Client: My target is Protein L from Rhizobiaceae, possibly just one domain of it: MAQFKNLEHLVQAGAPAFDKDWMPGQKVPNAGIYRCRTCGDEIVVHKAAAIPQIHHEHTVLGPVVWKLLVFAQKHPSRP

The starting design is an antibody Fv: VH: EVQLVESGGGLVQPGGSLRLSCAASGFTTNNGYFHWVRKAPGKGLEWVARIDQSTGRTRYADSVKGRFTISADTSKNTAYLQMNSLRAEDTAVYYCSRNFIESLTLKSYWGQGTLVTVSS VL: DIQMTQSPSSLSASVGDRVTITCRASQDIYYQFAWYQEKPGKAPKLLIYSADLLQSGVPSRFSGSRSGTDFTLTISSLQPEDFATYYCQQSNSKGSTFGQGTKVEIK

Backbone model:
Amino acid sequence: MAQFKNLEHLVQAGAPAFDKDWMPGQKVPNAGIYRCRTCGDEIVVHKAAAIPQIHHEHTVLGPVVWKLLVFAQKHPSRP
Amino acid sequence: EVQLVESGGGLVQPGGSLRLSCAASGFTTNNGYFHWVRKAPGKGLEWVARIDQSTGRTRYADSVKGRFTISADTSKNTAYLQMNSLRAEDTAVYYCSRNFIESLTLKSYWGQGTLVTVSS
Amino acid sequence: DIQMTQSPSSLSASVGDRVTITCRASQDIYYQFAWYQEKPGKAPKLLIYSADLLQSGVPSRFSGSRSGTDFTLTISSLQPEDFATYYCQQSNSKGSTFGQGTKVEIK
């Protein structure tokens, strides 16, 4: 699980972007930390970069599907 | 029709060898895993081995490492379990199972099993 | 490696009862987990995959959940056809392990 020290630097958000499933090879619109729904591994994906095809040997008890865990934001003063 | 058919079971003496086959038919894909799972008399399910069809990578239960070898022939859509140095505790019904992901859904298919009896 | 401790070993219940079976993993496996049903003389049948995803064709009275290393199979209203033995399974990059099974008997 991703770790952090200072909670005041994070904000809980309900954006639909956190709920979307991403498969290996798909390009993501949002930069951030993504978590595999089945194995729990976390990766960093840059804006418009593709989800990696292979990151570890994955068992078949569930899909290799990634969800946005932490959404990296631009500072509001930089549009 | 999707089918998995195991064959090659039988009676064998301790220390002997046996080769199981699992013929797959009716599948439109050849990715995913083949598994061997066994059920000994009076006992529960025990995972034995698996092979990843896309990479050829294999994994084994500790109880069979060094004695059993799983393999696959993708041109025949068939998996094999070579069982060497058989012991009485290897007596079980051996199931072949094929698992793969299709449209985010796990597909899991099982054969009807083949009996292996190891006794003198 | 990973032990899957299933409880209870057996239970008796009446039609219509809510039945709960638990499985505990000896270490964190996240959602690398499934539930199976086995009936005498038949191959096992997948019920739940990824800990809480219902397999196609499985009645909605079956559900799965995860809390840390504790996994639960629930049958909301037991039916006569649910008499069977239930197994949990973990599978990761090193291999796989089944729990020892839970036999569900209809009173």
């Amino acid at each position: 699980m991703a770790q952090f020290k200072n909670l005041e630097h994070l904000v809980q958000a309900g954006a639909p972007a956190f709920d979307k499933d991403w498969m290996p090879g798909q390009k993501v619109p949002n930069a951030g930390i993504y978590r595999c729904r089945t194995c729990g591994d976390e990766i960093v994906v840059h804006k418009a970069a593709a989800i990696p095809q292979i990151h570890h040997e994955h068992t078949v008890l569930g899909p290799v599907v990634w969800k946005l865990l932490v959404f990296a934001q631009k500072h509001p003063s930089r549009p | 029709e999707v089918q998995l058919v195991e064959s090659g079971g039988g009676l064998v003496q301790p220390g002997g060898s046996l080769r199981l086959s699992c013929a797959a038919s009716g599948f439109t894909t050849n990715n995913g895993y083949f598994h061997w799972v066994r059920k000994a008399p009076g006992k529960g399910l025990e995972w034995v081995a698996r092979i990843d069809q896309s990479t050829g990578r294999t994994r084994y239960a500790d109880s069979v490492k060094g004695r059993f070898t799983i393999s696959a022939d993708t041109s025949k859509n068939t998996a094999y379990l070579q069982m060497n140095s058989l012991r009485a505790e290897d007596t079980a019904v051996y199931y072949c199972s094929r698992n793969f992901i299709e449209s985010l859904t796990l597909k899991s298919y099982w054969g009807q099993g083949t009996l292996v009896t190891v006794s003198s | 490696d990973i032990q899957m401790t299933q409880s209870p070993s057996s239970l008796s219940a009446s039609v219509g009862d809510r039945v709960t079976i638990t499985c505990r993993a000896s270490q964190d496996i996240y959602y690398q987990f499934a539930w199976y049903q086995e009936k005498p003389g038949k191959a096992p049948k997948l019920l739940i995959y990824s800990a809480d995803l219902l397999q196609s064709g499985v009645p909605s009275r079956f559900s799965g959940s995860r809390s840390g290393t504790d996994f639960t199979l629930t049958i909301s209203s037991l039916q006569p056809e649910d008499f069977a033995t239930y197994y949990c399974q973990q599978s990761n990059s090193k291999g796989s392990t089944f729990g020892q099974g839970t036999k569900v008997e209809i009173k």

How does it sit on the target?

Consultant: Every structure and outcome here is a prediction, with no measured affinity behind it. Numbering runs sequentially along each chain, not by an antibody scheme.

The Fv mainly holds two target loops. On the first, heavy-chain R50, R57 and R59 form salt bridges with target E57, while heavy-chain Y33 rests on target V60. Heavy-chain L106 and light-chain A34, Q89 and S91 surround target L61. On the second, light-chain Y30, Y31 and Q32 of CDR-L1 lie around target T38.

Client: How does light-chain Q32→F alter recognition of the target?

Consultant: Predicted recognition worsens sharply. The glutamine fits against target T38, C39 and T59, with a backbone hydrogen bond to T38. The mutant has no reliable bound arrangement, perhaps because a rigid ring cannot fit between the loops.

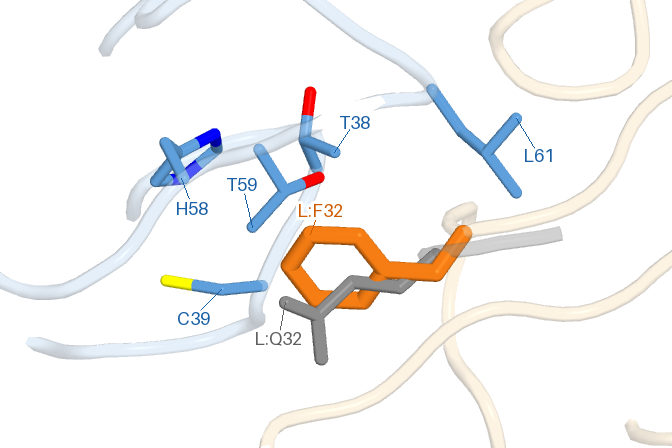
Light-chain Q32→F near target T38, C39 and T59, with the old side chain gray, the new one orange and target residues blue. These views use one predicted model apiece and draw its polar contacts as dashes; the description keeps to bonds found in a majority of the models.

Client: Is binding stronger or weaker with heavy-chain F100→T?

Consultant: Neither; it is predicted to be about equal. Neither side chain steadily reaches the target from this CDR-H3 position, although contacts shift elsewhere. The starting design remains the running best.

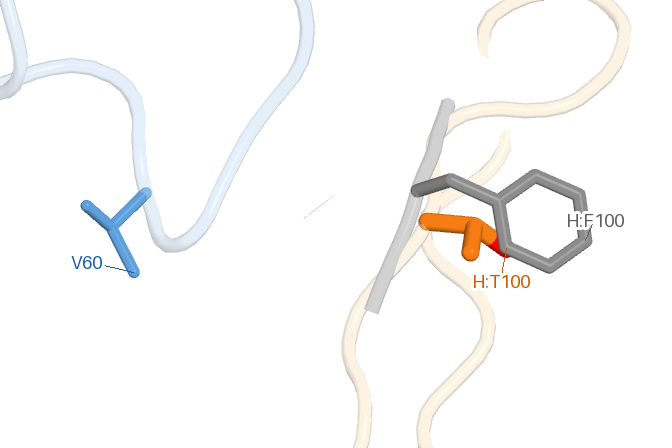
Heavy-chain F100→T with target V60.

Client: Does light-chain S91→D make a weaker binder?

Consultant: No, a stronger one in the prediction. This CDR-L3 serine touches target L61 and hydrogen-bonds to T59 through its backbone. Aspartate keeps that and adds side-chain hydrogen bonds to target T59 and the V60 backbone. Its carboxylate probably anchors the loop better. This becomes the running best.

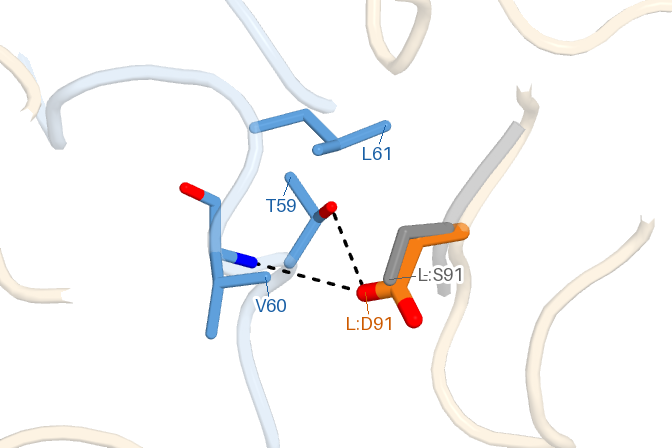
Light-chain S91→D with target T59, V60 and L61.

Client: What does heavy-chain Y33→W + L104→R + S108→N do to recognition?

Consultant: Predicted recognition is essentially unchanged. Heavy-chain W33 stays on target V60 but loses tyrosine's hydrogen bond to the H58 backbone. Heavy-chain R104 keeps leucine's contact with target M23 and adds a salt bridge to D21, while position 108 stays out of steady contact. Gains and losses may cancel, and the swaps are dropped.

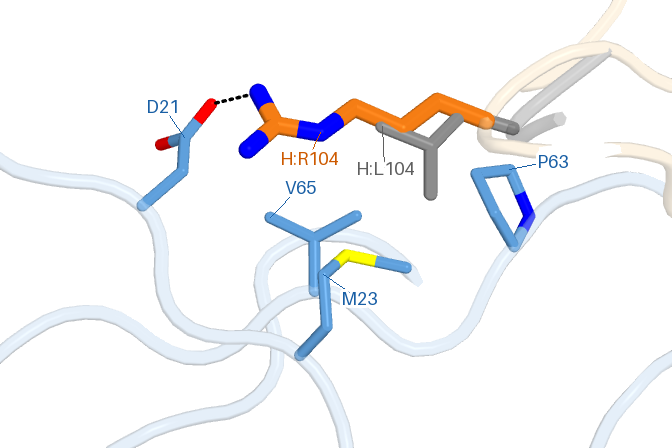
Heavy-chain L104→R with target D21 and M23.

Client: Stronger or weaker for light-chain Y49→F?

Consultant: About equal, as modelled. Either ring at this framework position leans on target P63, suggesting that the hydroxyl adds little. Tyrosine stays.

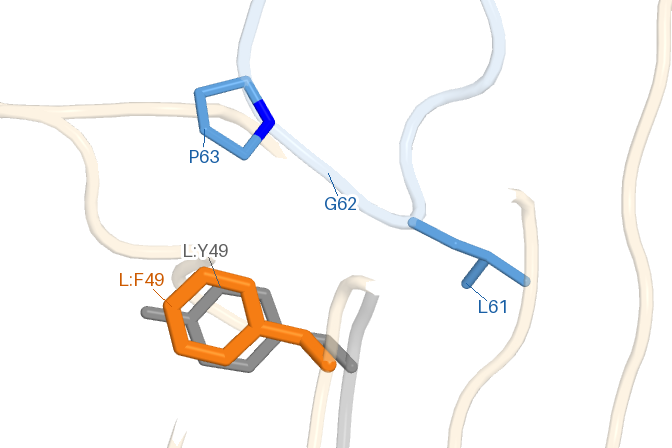
Light-chain Y49→F with target L61, G62 and P63.

Client: Does heavy-chain L106→M + light-chain Y49→I + Q89→I weaken binding?

Consultant: Yes, predicted binding is far weaker. Heavy-chain 106 and light-chain 89 still touch target L61, and light-chain 49 moves from target P63 to L61. The reshaped pocket may fit that leucine poorly despite being hydrophobic, but no single swap can be blamed. None is kept.

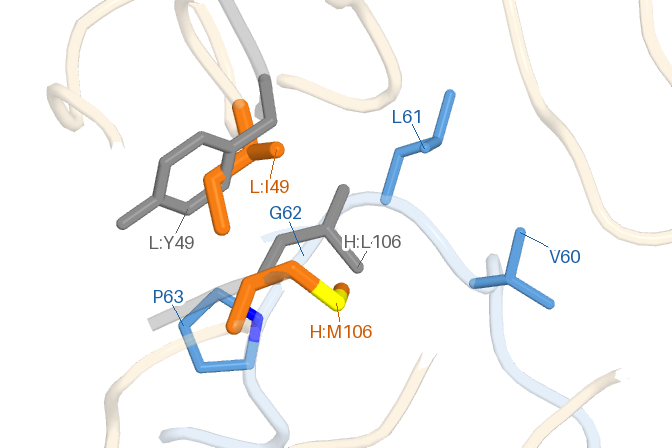
Heavy-chain L106→M and light-chain Y49→I with target L61 and P63.

Client: How does recognition respond to heavy-chain N99→Y + I101→Y + L104→D?

Consultant: It is predicted to stay level. In CDR-H3, Y99 reaches target L61 as well as V60. Heavy-chain Y101 trades packing on target G62 and P63 for packing on V60 and hydrogen bonds to the V60 and G62 backbones. However, heavy-chain D104 lets go of target M23, and light-chain Y30 loses some packing. The running best stands.

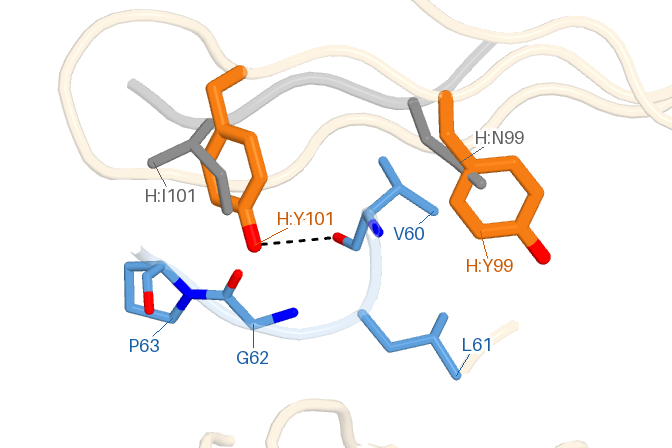
Heavy-chain N99→Y and I101→Y with target V60 through P63.

Client: Which word fits heavy-chain L104→W, stronger or weaker?

Consultant: Weaker, by prediction. Leucine touches target M23, whereas tryptophan spreads over D21, M23 and V65. That broader contact does not explain the loss, though covering a charged aspartate with a bulky ring could be costly. The swap is dropped.

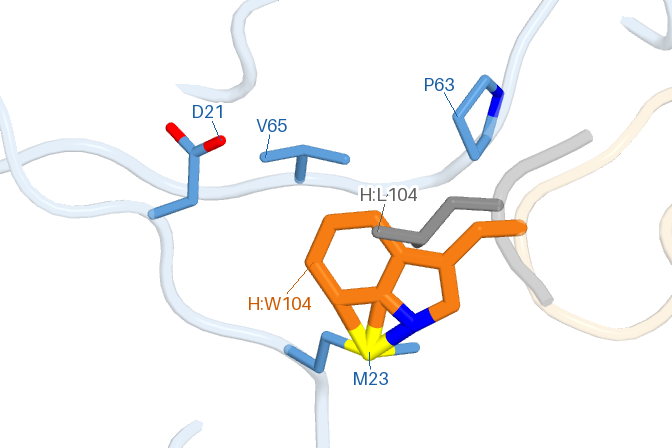
Heavy-chain L104→W with target D21, M23 and V65.

Client: Is heavy-chain H35→Y + I101→Y + light-chain Y30→F a weaker binder?

Consultant: No, it is predicted to be stronger. Heavy-chain Y35 settles against target V60, which histidine only grazes. Heavy-chain Y101 keeps isoleucine's contacts, adds packing on target V60 and hydrogen-bonds to the V60 and G62 backbones. Light-chain F30 retains target C39 and G40 but gives up R35, R37 and T38. Enclosing V60 may help, though the swaps are not separated. All three enter the running best.

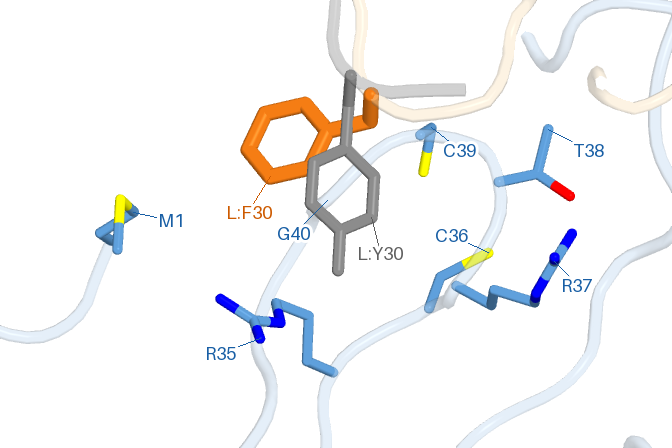
Light-chain Y30→F with target M1 and R35 through G40.

Client: Does light-chain Y31→F change recognition?

Consultant: Not appreciably in the prediction. Both rings lie against target R37 and T38, and the backbone hydrogen bond to T38 needs no hydroxyl. The running best is unchanged.

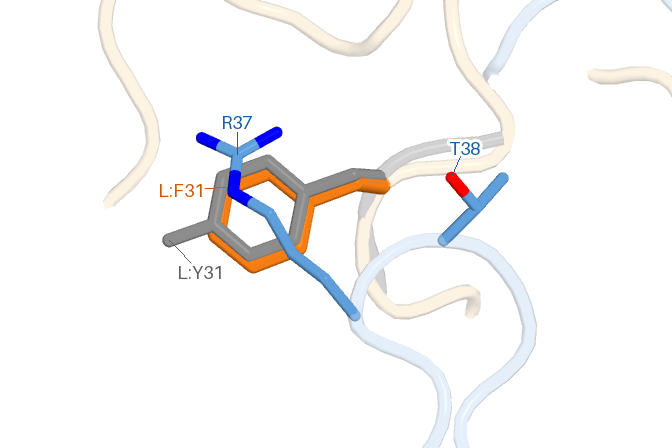
Light-chain Y31→F with target R37 and T38.

Client: Stronger or weaker with heavy-chain L104→R + light-chain D28→W + Y31→F?

Consultant: Stronger, as computed. Heavy-chain R104 touches target M23 as leucine does, and light-chain F31 keeps tyrosine's contacts. Light-chain W28 just brushes target M1, where aspartate has no steady contact, while heavy-chain Y101 slips off target P63. These contacts do not explain the gain. The mutant becomes the running best.

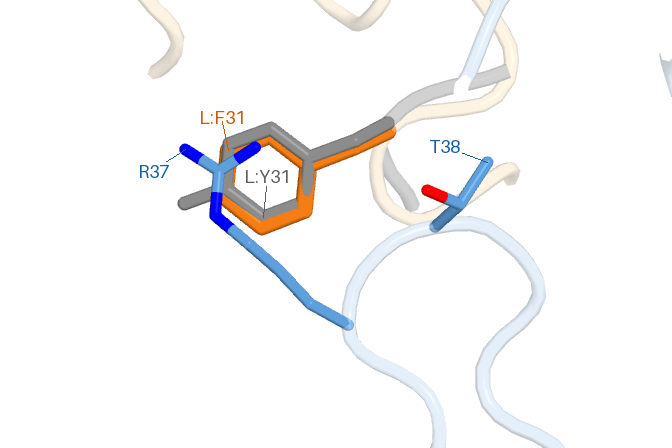
Light-chain Y31→F beside target R37 and T38.

Client: Does light-chain W28→I weaken it?

Consultant: No, predicted binding is about the same. Either residue merely skims target M1, so this edge position seems not to need tryptophan specifically. Tryptophan stays nonetheless.

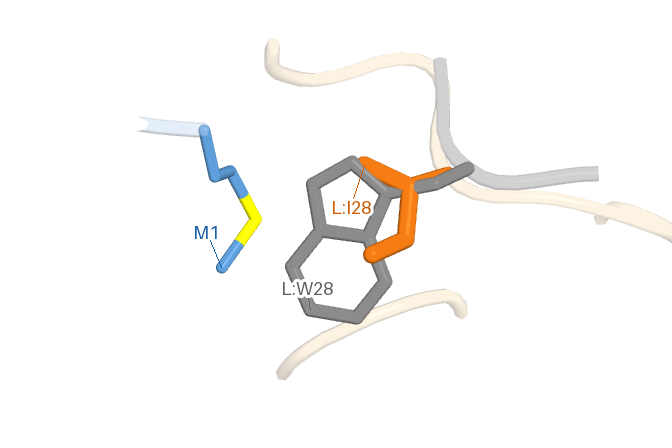
Light-chain W28→I with target M1.

Client: How does heavy-chain Y101→L + light-chain Y49→R + S93→R affect recognition?

Consultant: Predicted recognition becomes much worse. Heavy-chain L101 lacks tyrosine's hydroxyl, loses the hydrogen bonds to target V60 and G62, and hardly reaches V60. Heavy-chain Y35 also comes off that valine. Light-chain R49 only grazes target L61, where tyrosine packs, while light-chain 93 still touches target E57. A looser hold on this loop is the likely cause, and the swaps are discarded.

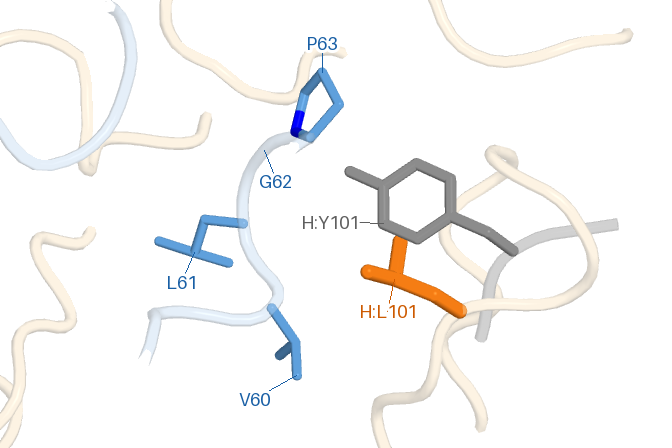
Heavy-chain Y101→L with target V60 through P63.

Client: Is heavy-chain R50→Y + R59→T + light-chain D52→S stronger or weaker?

Consultant: Far weaker, in the prediction. The CDR-H2 arginines pair with target E57, and their replacements make no steady contact. Light-chain S52 likewise loses aspartate's salt bridge to target R37. Charge pairing appears to matter, although each bridge's share is unknown. The charged residues stay.

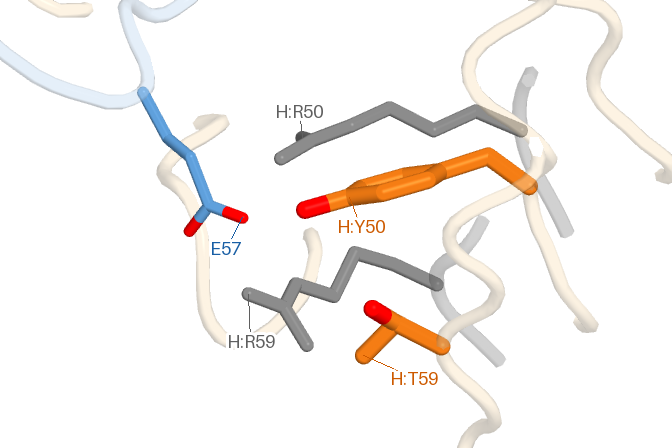
Heavy-chain R50→Y and R59→T with target E57.

Client: Does heavy-chain Y101→Q + light-chain F30→L + F31→W give a weaker binder?

Consultant: Yes, a much weaker one is predicted. Heavy-chain Q101 leaves target V60 and G62 for P63 and V64, hydrogen-bonding to the V64 backbone. Light-chain L30 only skims the patch around target R35, C39 and G40 that phenylalanine covers, while light-chain W31 preserves the old contacts. Losing the rings at 101 and 30 plausibly outweighs a new salt bridge from heavy-chain R104 to target D21. Nothing carries forward.

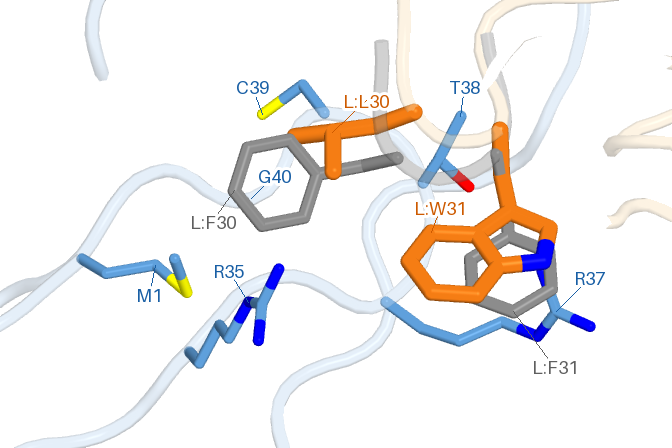
Light-chain F30→L and F31→W with target R35 and R37 through G40.

Client: What happens to recognition with heavy-chain F100→I + light-chain F30→E + D91→Y?

Consultant: It is predicted to worsen greatly, and the mutant cannot be placed on the target with confidence. In the running best, heavy-chain F100 grazes target V60, light-chain F30 covers target M1, R35, C39 and G40, and light-chain D91 hydrogen-bonds to target T59. Charge at 30 or bulk at 91 could disrupt that fit. The swaps are dropped.

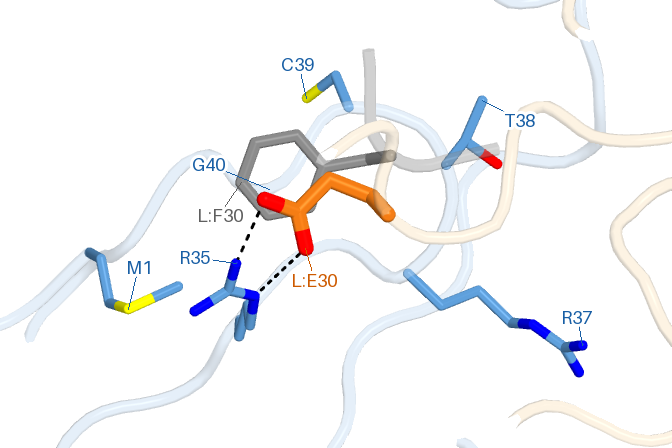
Light-chain F30→E with target M1, R35, C39 and G40.

Client: Stronger or weaker for light-chain F33→M + S50→Q + S93→N?

Consultant: Much weaker, as modelled. Light-chain M33 loses a faint contact with target L61, and light-chain 93 stays on target E57. In CDR-L2, Q50 keeps the backbone bond to target L61 but trades serine's hydrogen bonds to R37 for bonds to T38 and the P63 backbone. Heavy-chain Y101 also loses its bond to target V60. The longer glutamine may shift the fit, but it is not isolated here. The running best stands.

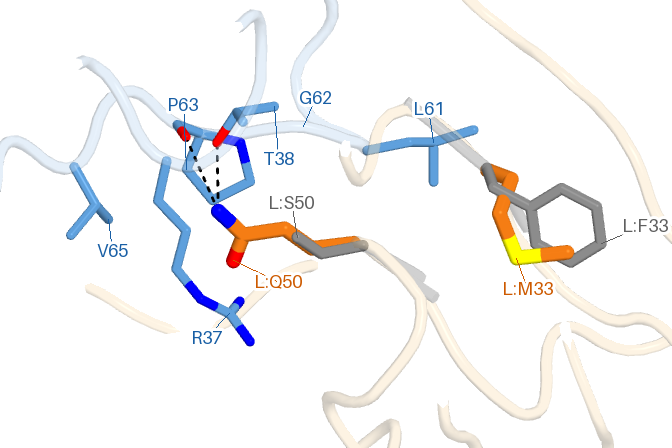
Light-chain F33→M and S50→Q with target R37, T38, L61 and P63.

Client: Does heavy-chain R59→Y + light-chain F31→L + D91→F weaken binding?

Consultant: Yes, predicted binding is far weaker, and no trustworthy complex emerges. The swaps remove a charge paired with target E57, a ring lying on target R37 and T38, and a carboxylate bonded to target T59. Any could matter, though both mutants with a ring at light-chain 91 lack a reliable placement, suggesting limited room there. None is kept.

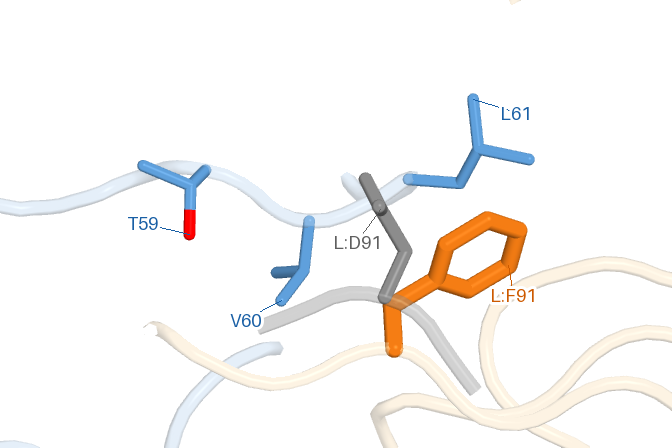
Light-chain D91→F with target T59, V60 and L61.

Client: Which design is best overall?

Consultant: The one carrying heavy-chain H35→Y + I101→Y + L104→R and light-chain D28→W + Y30→F + Y31→F + S91→D. It is predicted to bind far better than the start, with a confidently modelled interface.

Its sequence is: VH: EVQLVESGGGLVQPGGSLRLSCAASGFTTNNGYFYWVRKAPGKGLEWVARIDQSTGRTRYADSVKGRFTISADTSKNTAYLQMNSLRAEDTAVYYCSRNFYESRTLKSYWGQGTLVTVSS VL: DIQMTQSPSSLSASVGDRVTITCRASQWIFFQFAWYQEKPGKAPKLLIYSADLLQSGVPSRFSGSRSGTDFTLTISSLQPEDFATYYCQQDNSKGSTFGQGTKVEIK

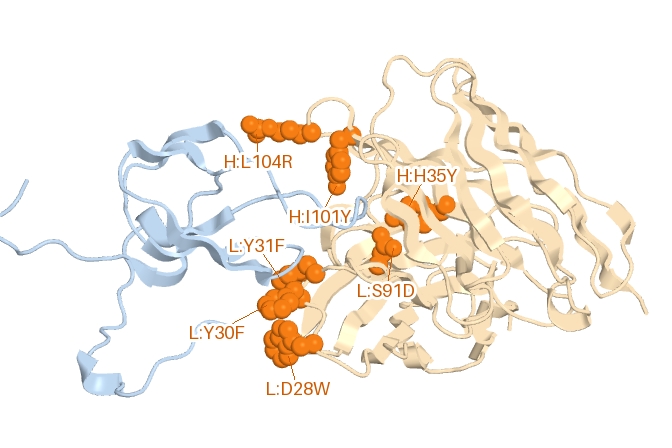
The whole final complex, with the target pale blue, the binder pale orange and side chains that differ from the start as orange spheres.

Client: So what does this target want from a binder?

Consultant: The predictions favor a close hold on the target loop from E57 to P63. The clearest single gain is aspartate at light-chain 91, hydrogen-bonding to target T59. Tyrosines at heavy-chain 35 and 101 are favored as part of a combination, enclosing target V60, with the latter also bonding to the loop's backbone. Light-chain 49 accepts tyrosine or phenylalanine.

On the other loop, they favor aromatic rings at light-chain 30 and 31, glutamine at 32 and a small serine at 50. They also favor complementary charges: arginines at heavy-chain 50 and 59 for target E57, and aspartate at light-chain 52 for target R37. Heavy-chain 100 and light-chain 28 look more forgiving.

The predictions disfavor phenylalanine at light-chain 32 and tryptophan at heavy-chain 104. From combined swaps only, they also argue against rings at light-chain 91, removing the salt bridges, and reshaping the pocket around target L61.